# Fitting a minibinder to ribosomal-protein-serine acetyltransferase

How can a small protein hold on to a surface that mixes charged groups with oily ones? This site on ribosomal-protein-serine acetyltransferase from Actinomycetes has acidic, basic and aromatic side chains spread over helices, strands and loops. Burying nonpolar surface generally helps binding, but polar groups stripped of water need new partners.

The target sequence is: MAHLSLDALPPTLPTRIPGVSLRVLTSADSAEYRALLRANRAHLTRHGDFTDQVGASAEEIEEELAHPGEKERAYGIRLHGTLVGRVGIIAVAPPHYGLGYWLAQNATGHGRASAACAALVESASAVLGATDMFAGVTHGNDSSAALLRRLGFTPVAEFPTYTRFRLALTPPGRQGPRALRP

The 74-residue binder starts as: MLEAIRYFAREEYRDNPAQVEEILEAFEALSPEEQERLDRKIKRVYMVRGEAEAREILELIARGEVEKINFYLF

Predicted starting complex, target first:
């Protein structure tokens, strides 16, 4: 069966939190994105996961946002238009997809990352027919593990330094757009 | 420490010990800074992007072509 392209996902997605929306990252965002990574260096490198992104040159970031490849679609998380984080989906083996995110330290604690992840997961289910979402959490990152559990993810595999989580999704046509947020 | 490369090379090529040795020998010849960067990268790729891309990285290491490795933002 032919796989739906990630380009089928809307370039802008609302979330359940007023003022919080997702907008696909492009090279036009590269300066703002890099500044946000650098301003949050200690926060983003705490578990090692984003060390290489935080250290990337302006040219590397611009190239990645200009040419993200066919297997990834990354959204900037926008709070009243200001970039505060990233959430992305990866076409690992459609209809199975990967999910990842980060949020600036001063934007945490208000459910914004959860709202962003839920919005992207719901869109992937509705638009791409995603049946499974996967995410990895580095050991010790309890806040990310807690977020994933609140979204309905459960652990399915253990690795030396991280845990793999999975969310099974209801097939399209059996639920409305808000099934992941009762 | 630098456990992700060893773990994934052995897991991905468990039926080909010669390939595992080639990967590990090439990896161990790199500077400590390069080793740490690649170990973080392979873990990240395996966690987020999947085993096919992780294998590509392991094979680039074996060929000494580490400059071709794409360091994704995600």
């Amino acid at each position: 069966m032919a796989h739906l392209s990630l380009d089928a996902l809307p370039p802008t997605l609302p979330t359940r939190i007023p003022g919080v929306s997702l907008r696909v990252l492009t090279s036009a965002d590269s300066a703002e994105y890099r500044a946000l990574l650098r301003a949050n260096r200690a926060h983003l490198t705490r578990h090692g996961d984003f060390t290489d992104q935080v250290g990337a040159s302006a040219e590397e970031i611009e190239e990645e946002l200009a040419h993200p490849g066919e297997k990834e679609r990354a959204y900037g998380i926008r709070l009243h238009g200001t970039l505060v984080g990233r959430v992305g989906i990866i076409a690992v083996a459609p209809p199975h997809y990967g999910l990842g995110y980060w949020l600036a330290q001063n934007a945490t604690g208000h459910g914004r990352a959860s709202a962003a992840c839920a919005a992207l997961v719901e869109s992937a289910s509705a638009v791409l027919g995603a049946t499974d979402m996967f995410a990895g959490v580095t050991h010790g990152n309890d806040s990310s593990a807690a977020l994933l559990r609140r979204l309905g993810f459960t652990p399915v595999a253990e690795f030396p330094t991280y845990t793999r989580f999975r969310l099974a999704l209801t097939p399209p046509g059996r639920q409305g757009p808000r099934a992941l947020r009762p | 420490m630098l456990e992700a490369i060893r773990y994934f090379a052995r897991e991905e090529y468990r039926d080909n010990p010669a390939q595992v040795e080639e990967i590990l020998e090439a990896f161990e010849a790199l500077s400590p800074e390069e080793q740490e960067r690649l170990d973080r990268k392979i873990k990240r790729v395996y966690m987020v992007r999947g085993e096919a891309e992780a294998r590509e990285i392991l094979e680039l290491i074996a060929r000494g072509e580490v400059e071709k490795i794409n360091f994704y933002l995600f």

All structures and binding changes here are computed predictions, unconfirmed by measurement. Each variant is made from the baseline, the best design so far, and compared with it.

## K41L and R49M

In binder helix 3, Lys41 has no lasting target contact, while Arg49 forms a salt bridge with target Glu72. Are these swaps likely to reinforce the interaction?

No, they are predicted to undermine it. No reliable bound structure emerges. Losing the salt bridge is a plausible cause, though neither swap is tested alone.

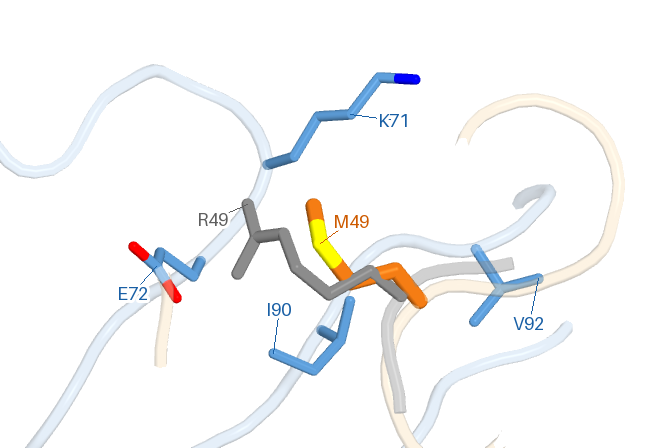
R49M is shown near target Glu72 and Ile90, with the old side chain gray, the new one orange and target residues blue. These views use one predicted model apiece and draw its polar contacts as dashes; some don't hold up in repeat predictions, and the text doesn't count them.

## K43L and R44H

In binder helix 3, Lys43 hydrogen-bonds to target Thr138 and touches Tyr162. Binder Arg44 hydrogen-bonds to the backbone of target Asp49 and lies against Phe50. How do these swaps affect the thermodynamic favourability of binding?

It drops steeply in the prediction. The binder cannot be placed with confidence. Lost hydrogen bonds may be responsible, at either position or both.

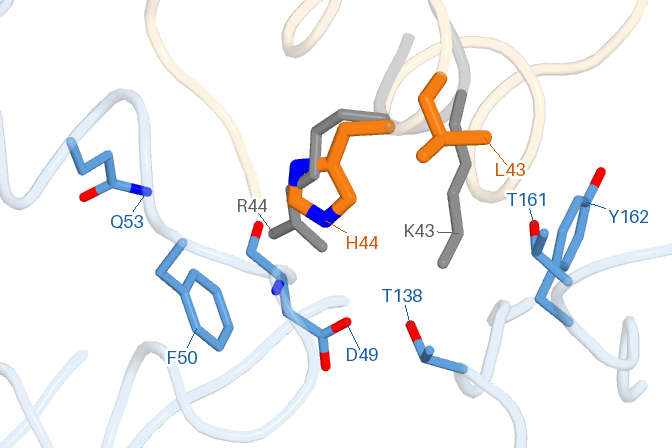
K43L and R44H are shown with target Asp49, Phe50, Thr138 and Tyr162.

## M47W

Binder Met47, in helix 3, nestles against target Gly136, Val137 and Tyr162. Would tryptophan tighten or loosen the grip?

Loosen it, by prediction. Trp47 meets target Asp49, Gly136 and Tyr162. Its neighbours gain contacts, but the hydrogen bond to target Thr138 and salt bridge to Glu72 disappear, suggesting that the rigid ring displaces the helix.

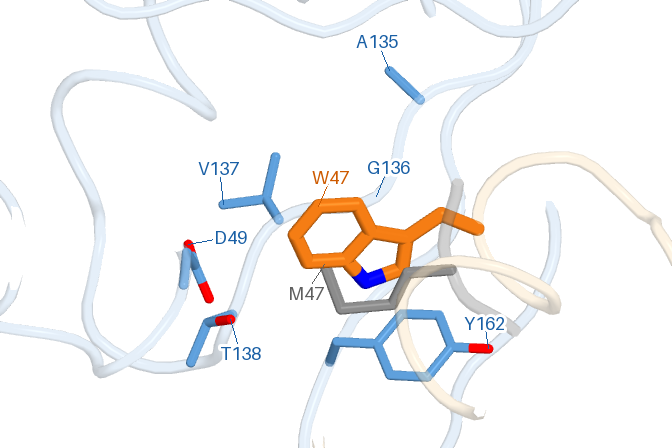
M47W is shown beside target Gly136, Val137 and Tyr162.

## L73V

Leu73, in the binder's terminal loop, touches target Glu64 and hydrogen-bonds through its backbone to target Gln53. Does valine render the binder less effective?

No, it is predicted to bind about equally well. Val73 keeps the backbone bond but leaves target Glu64, so that packing seems dispensable. Binder Lys43 gains a salt bridge with target Asp49. The baseline keeps leucine.

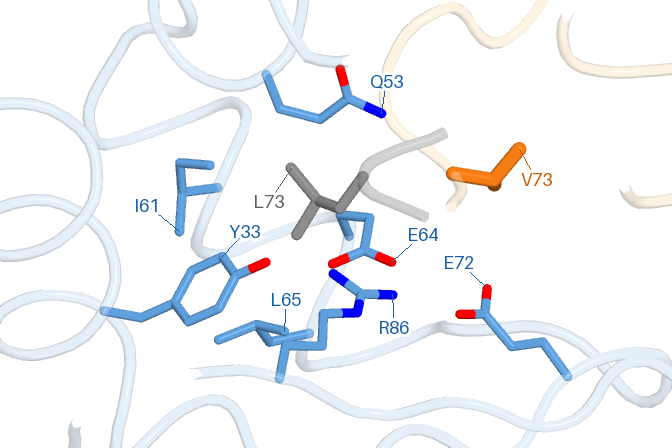
L73V is shown near target Gln53 and Glu64.

## R40V

Binder Arg40, in helix 3, rests on target Thr51 and forms a salt bridge with Asp52. Does valine compromise recognition of the target?

Yes, predicted recognition suffers. The bound arrangement is uncertain, but a short, neutral side chain cannot replace the salt bridge, which probably explains the decline.

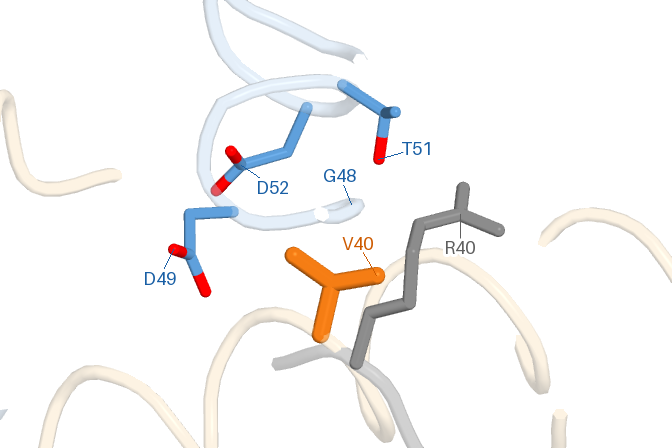
R40V is shown beside target Thr51 and Asp52.

## Y7Q and Y72F

Binder Tyr7, in helix 1, lies against target Phe159 and Pro160. Binder Tyr72, in the terminal loop, grazes target Gln53 and Glu64. Are these swaps likely to reinforce the interaction?

No, they are expected to undermine it severely. No dependable pose results. Removing the ring at position 7 may cost nonpolar packing, although the hydroxyl lost at position 72 could also matter.

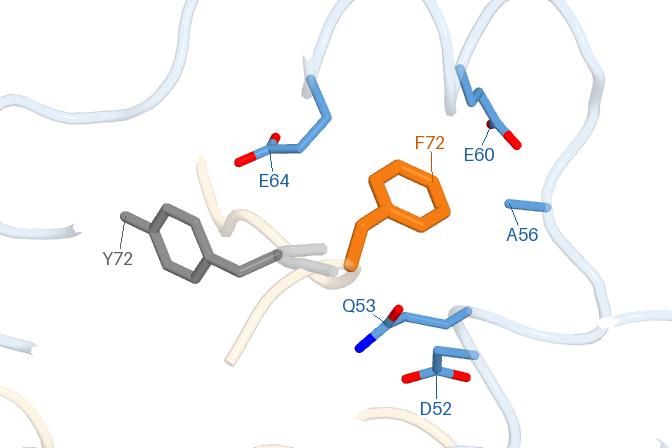
Y72F is shown with target Gln53, Glu60 and Glu64.

## Y46L

Binder Tyr46, in helix 3, only brushes target Tyr162 and Arg164. How does leucine affect the favourability of binding?

It goes up in the prediction, and Y46L enters the baseline. Leu46 touches the same residues just as lightly, so local contacts do not explain the gain. The binder may settle differently: its Glu3 and Lys43 reach target Pro160 and Thr161 respectively, while its Phe8 leaves target Tyr162.

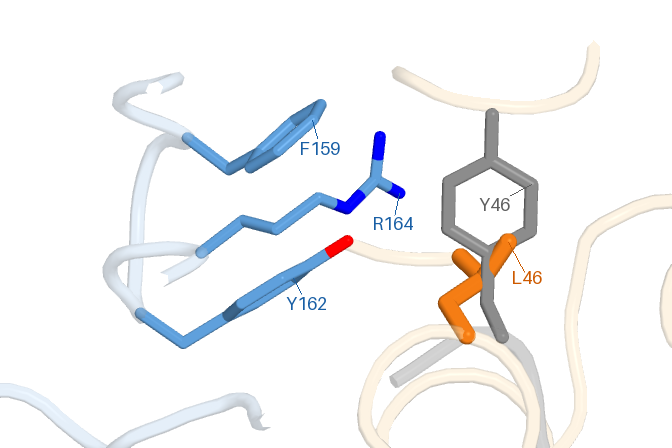
Y46L is shown near target Tyr162 and Arg164.

## R40H

Binder Arg40 still touches target Thr51 and pairs with Asp52. Would histidine tighten or loosen the grip?

Loosen it greatly, according to the prediction, which finds no trustworthy pose. Histidine is shorter than arginine and mostly uncharged at neutral pH, so it probably cannot sustain the salt bridge.

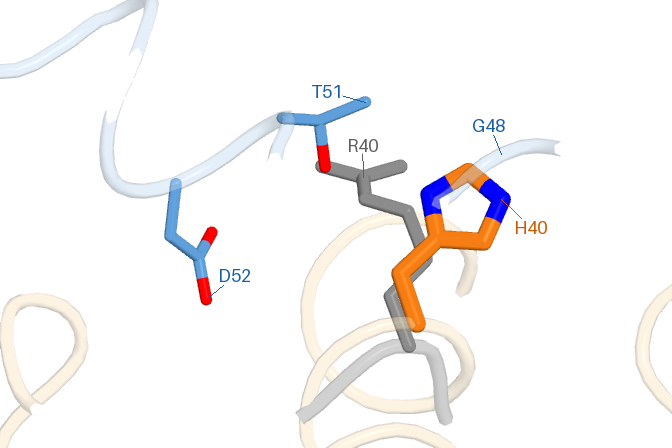
R40H is shown with target Gly48, Thr51 and Asp52.

## L46F and Y72E

Binder Leu46 skims target Tyr162 and Arg164. Binder Tyr72 now lies against target Asp52, Ala56 and Glu60, hydrogen-bonding to the last. Do these swaps render the binder less effective?

Yes, it is predicted to be far less effective. Phe46 makes a backbone hydrogen bond to target Arg164, but the new glutamate sits near the target's Glu64 and Glu72. Binder Arg37 also loses its salt bridge to target Asp52. Charge repulsion is a likely contributor, though L46F may share the blame.

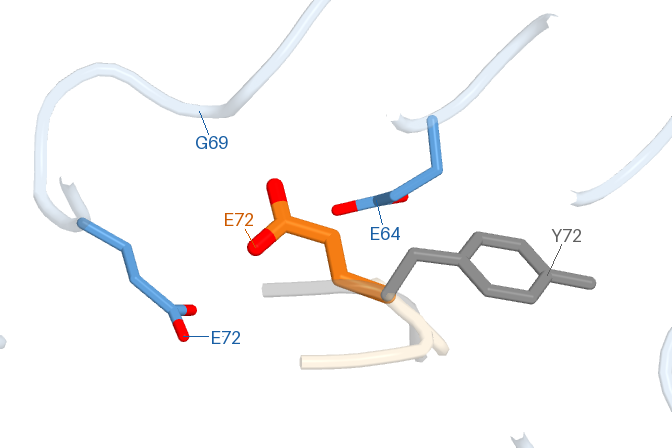
Y72E is shown near target Glu64 and Glu72, with the old binder laid onto the new pose.

## L46V

Binder Leu46, at the fringe of target Tyr162 and Arg164, now changes alone. Does valine compromise recognition?

Yes, predicted recognition is badly compromised. Val46 makes similarly faint contact, but binder Met47 loses its backbone hydrogen bond with target Gly136, and binder Phe74 leaves target Phe50. Valine branches close to the backbone and suits helices less well than leucine, which may disturb helix 3.

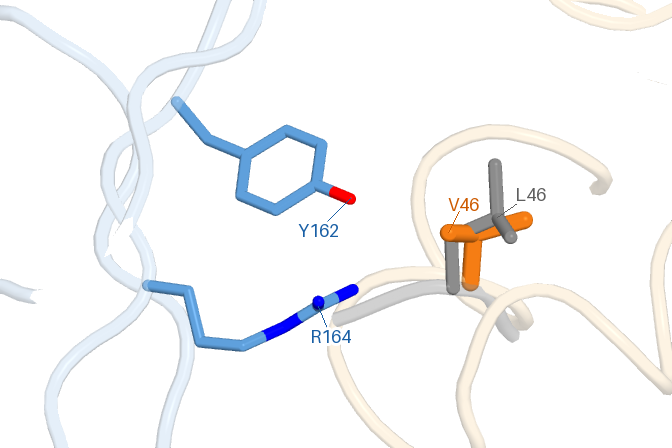
L46V is shown beside target Tyr162 and Arg164.

## A4N and V48R

Binder Ala4, in helix 1, has no persistent partner, while Val48, in helix 3, touches target Ile90. Are these swaps likely to reinforce the interaction?

Yes, reinforcement is predicted, and both join the baseline. Asn4 touches and hydrogen-bonds to target Thr161, while binder Arg48 lies against target Phe50. Either the added polar bond or arginine's contact with the aromatic ring could supply the benefit.

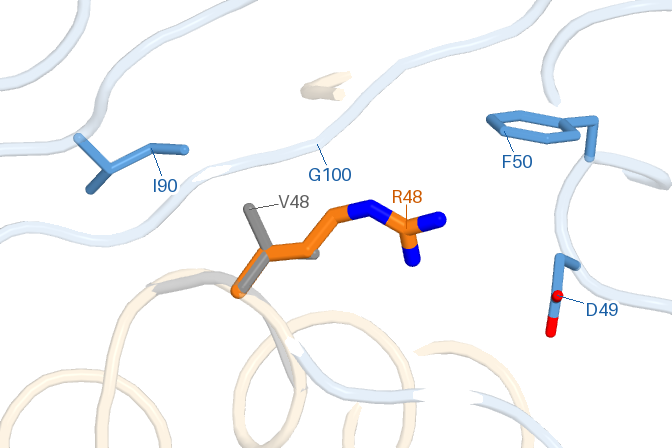
V48R is shown with target Phe50 and Ile90.

## F74L

Phe74, the binder's last residue, rests against target Phe50 and Arg86. How does leucine affect the favourability of binding?

It is essentially unaffected in the prediction. Leu74 meets target Glu72, Ala74, Arg86, Gly88 and Ile90. Binder Phe71 gains contacts while Tyr72 and Arg37 lose some, so the changes may cancel. Phenylalanine stays in the baseline.

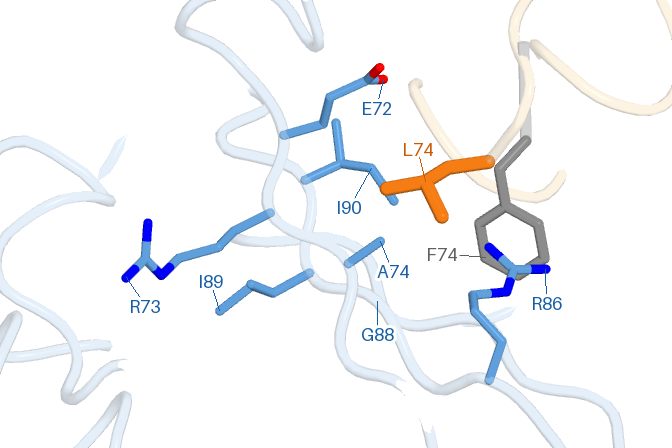
F74L is shown among target Glu72, Arg86, Gly88 and Ile90.

## L46R

Binder Leu46 remains in glancing contact with target Tyr162 and Arg164. Would arginine tighten or loosen the grip?

Loosen it, as modelled. Arg46 reaches target Phe159 and hydrogen-bonds to Tyr162, but brings positive charge near target Arg164. Binder Met47 loses its backbone bond to target Gly136 and its contact with Val137. Repulsion and poorer seating plausibly outweigh the gains.

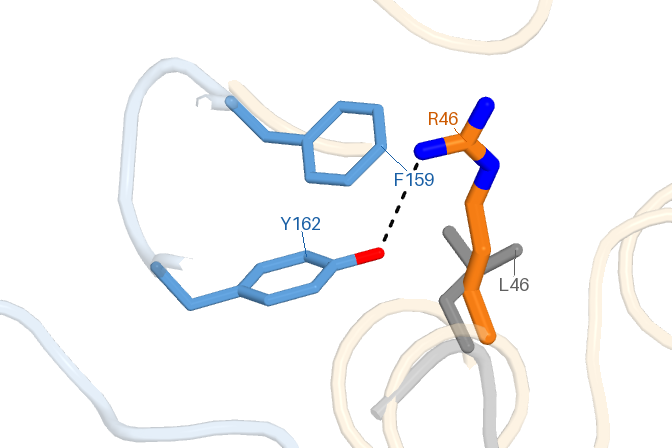
L46R is shown beside target Phe159 and Tyr162.

## R40L

Leucine replaces binder Arg40, the partner of target Thr51 and Asp52. Does this render the binder less effective?

Yes, weaker binding is predicted. Leu40 finds no stable contact. Binder Lys41 pairs with target Asp52, but binder Arg37 stops doing so. Since leucine suits helices, the likely problem is lost charge and reach.

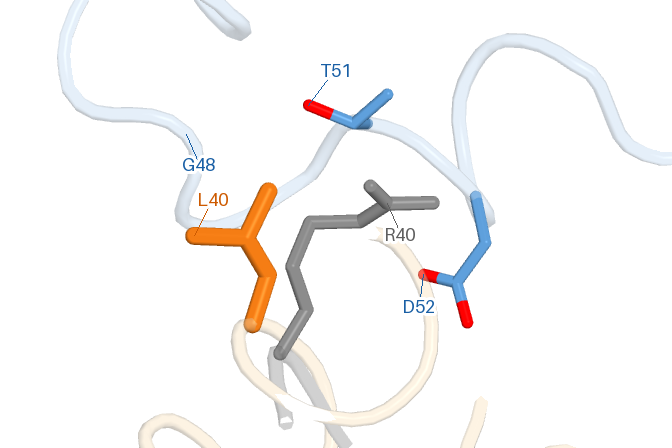
R40L is shown near target Thr51 and Asp52.

## Y7T and L73H

Binder Tyr7 covers target Phe159 and Pro160, while binder Leu73 contacts target Gln53 and Glu64. Do these swaps compromise recognition?

Yes, predicted recognition declines. His73 keeps the backbone bond to target Gln53, hydrogen-bonds to Glu64 and touches Pro68. Binder Thr7 retains target Pro160 but misses Phe159. Lost aromatic packing may outweigh the histidine's contacts, though the effects are not separated.

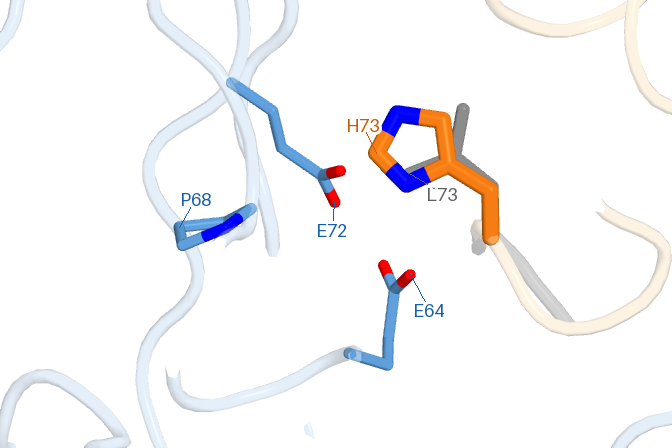
L73H is shown with target Glu64 and Pro68.

## Y7A

Here binder Tyr7, lying on target Phe159 and Pro160, is the only residue changed. Is alanine likely to reinforce the interaction?

No, it is predicted to undermine it sharply. Ala7 reaches only target Pro160, and binder Met47 loses its backbone bond to target Gly136. The tyrosine ring appears to cover target Phe159 and help seat the wider interface.

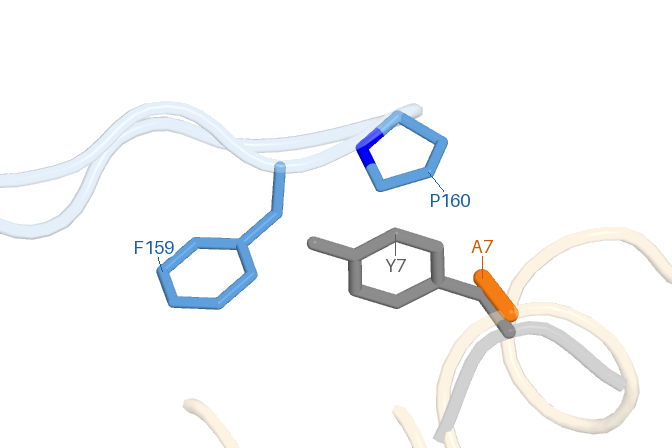
Y7A is shown beside target Phe159 and Pro160.

## R48Y and Y72L

Binder Arg48 touches target Phe50. Binder Tyr72 rests on target Asp52, Ala56 and Glu60, with a hydrogen bond to Glu60. How do these swaps affect the favourability of binding?

It goes down in the prediction. Tyr48 meets target Ile90, Leu99 and Gly100. Binder Leu72 keeps the old packing and adds target Glu64, but lacks the hydrogen bond. The backbone bond to target Gly136 also goes. Added packing apparently fails to repay these losses, and either swap could be responsible.

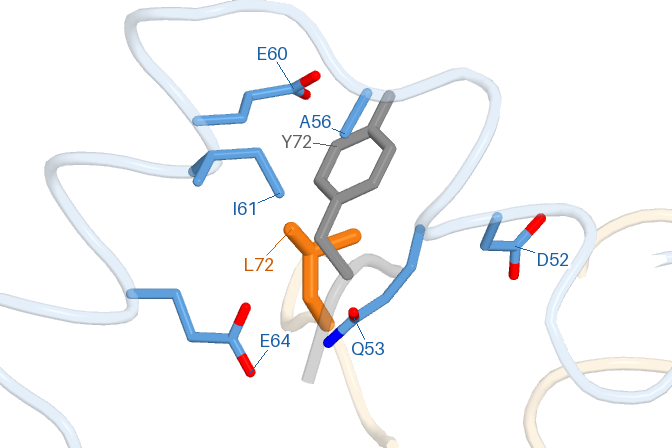
Y72L is shown among target Asp52, Ala56, Glu60 and Glu64.

## R44N and L73S

Binder Arg44 now forms a salt bridge with target Asp52 and touches Gln53. Binder Leu73 bonds through its backbone to target Gln53 and touches Glu64. Would these swaps tighten or loosen the grip?

Tighten it, by prediction, and both are kept. Asn44 lies against target Asp49 and hydrogen-bonds to its backbone, while binder Ser73 preserves the bond to target Gln53. Binder Arg37 and Phe71 gain packing against target Asp52. Smaller side chains may let neighbours settle closer, but neither swap can be credited alone.

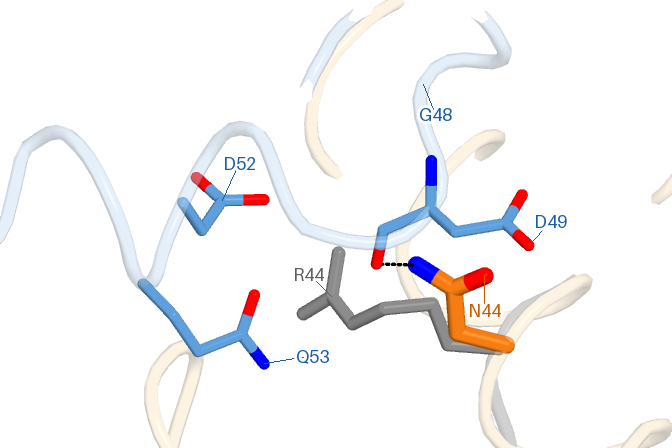
R44N is shown with target Asp49, Asp52 and Gln53.

## What this target wants from a binder

The best design carries A4N, R44N, Y46L, V48R and L73S, and is predicted to bind far better than the start.

Its sequence is: MLENIRYFAREEYRDNPAQVEEILEAFEALSPEEQERLDRKIKNVLMRRGEAEAREILELIARGEVEKINFYSF

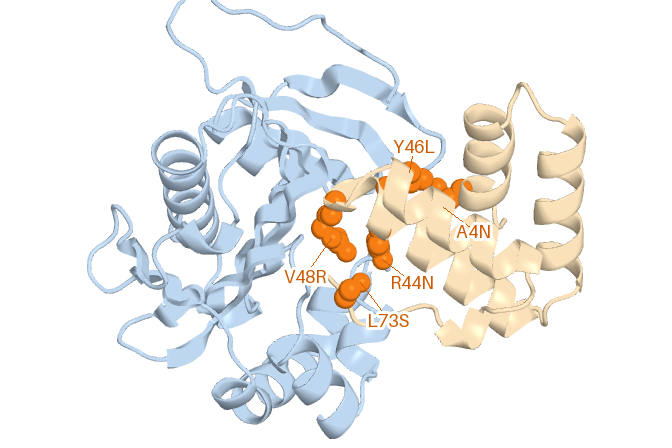
The whole final complex is shown with the target pale blue, the binder pale orange and side chains that differ from the start as orange spheres.

The predictions favour an interface centred on binder helix 3. Position 40 calls for a long, positive side chain facing target Asp52, position 46 for leucine, and position 47 for flexible methionine against target Gly136, Val137 and Tyr162. In helix 1, they favour aromatic Tyr7 over target Phe159 and Pro160.

Paired swaps give less certain support to binder Asn4, Lys43, Asn44, Arg49 and Tyr72, which supply hydrogen bonds or salt bridges. Binder Arg48 is carried along but has no steady contact in the final model. The tail is more tolerant: position 73 bonds through its backbone, and position 74 accepts phenylalanine or leucine.

The predictions disfavour removing the charge at binder position 40 or the ring at 7, placing valine or arginine at 46, tryptophan at 47 and, probably, an acid at 72. Extra contacts offer no assurance of better predicted binding when they disturb existing hydrogen bonds or bring like charges together.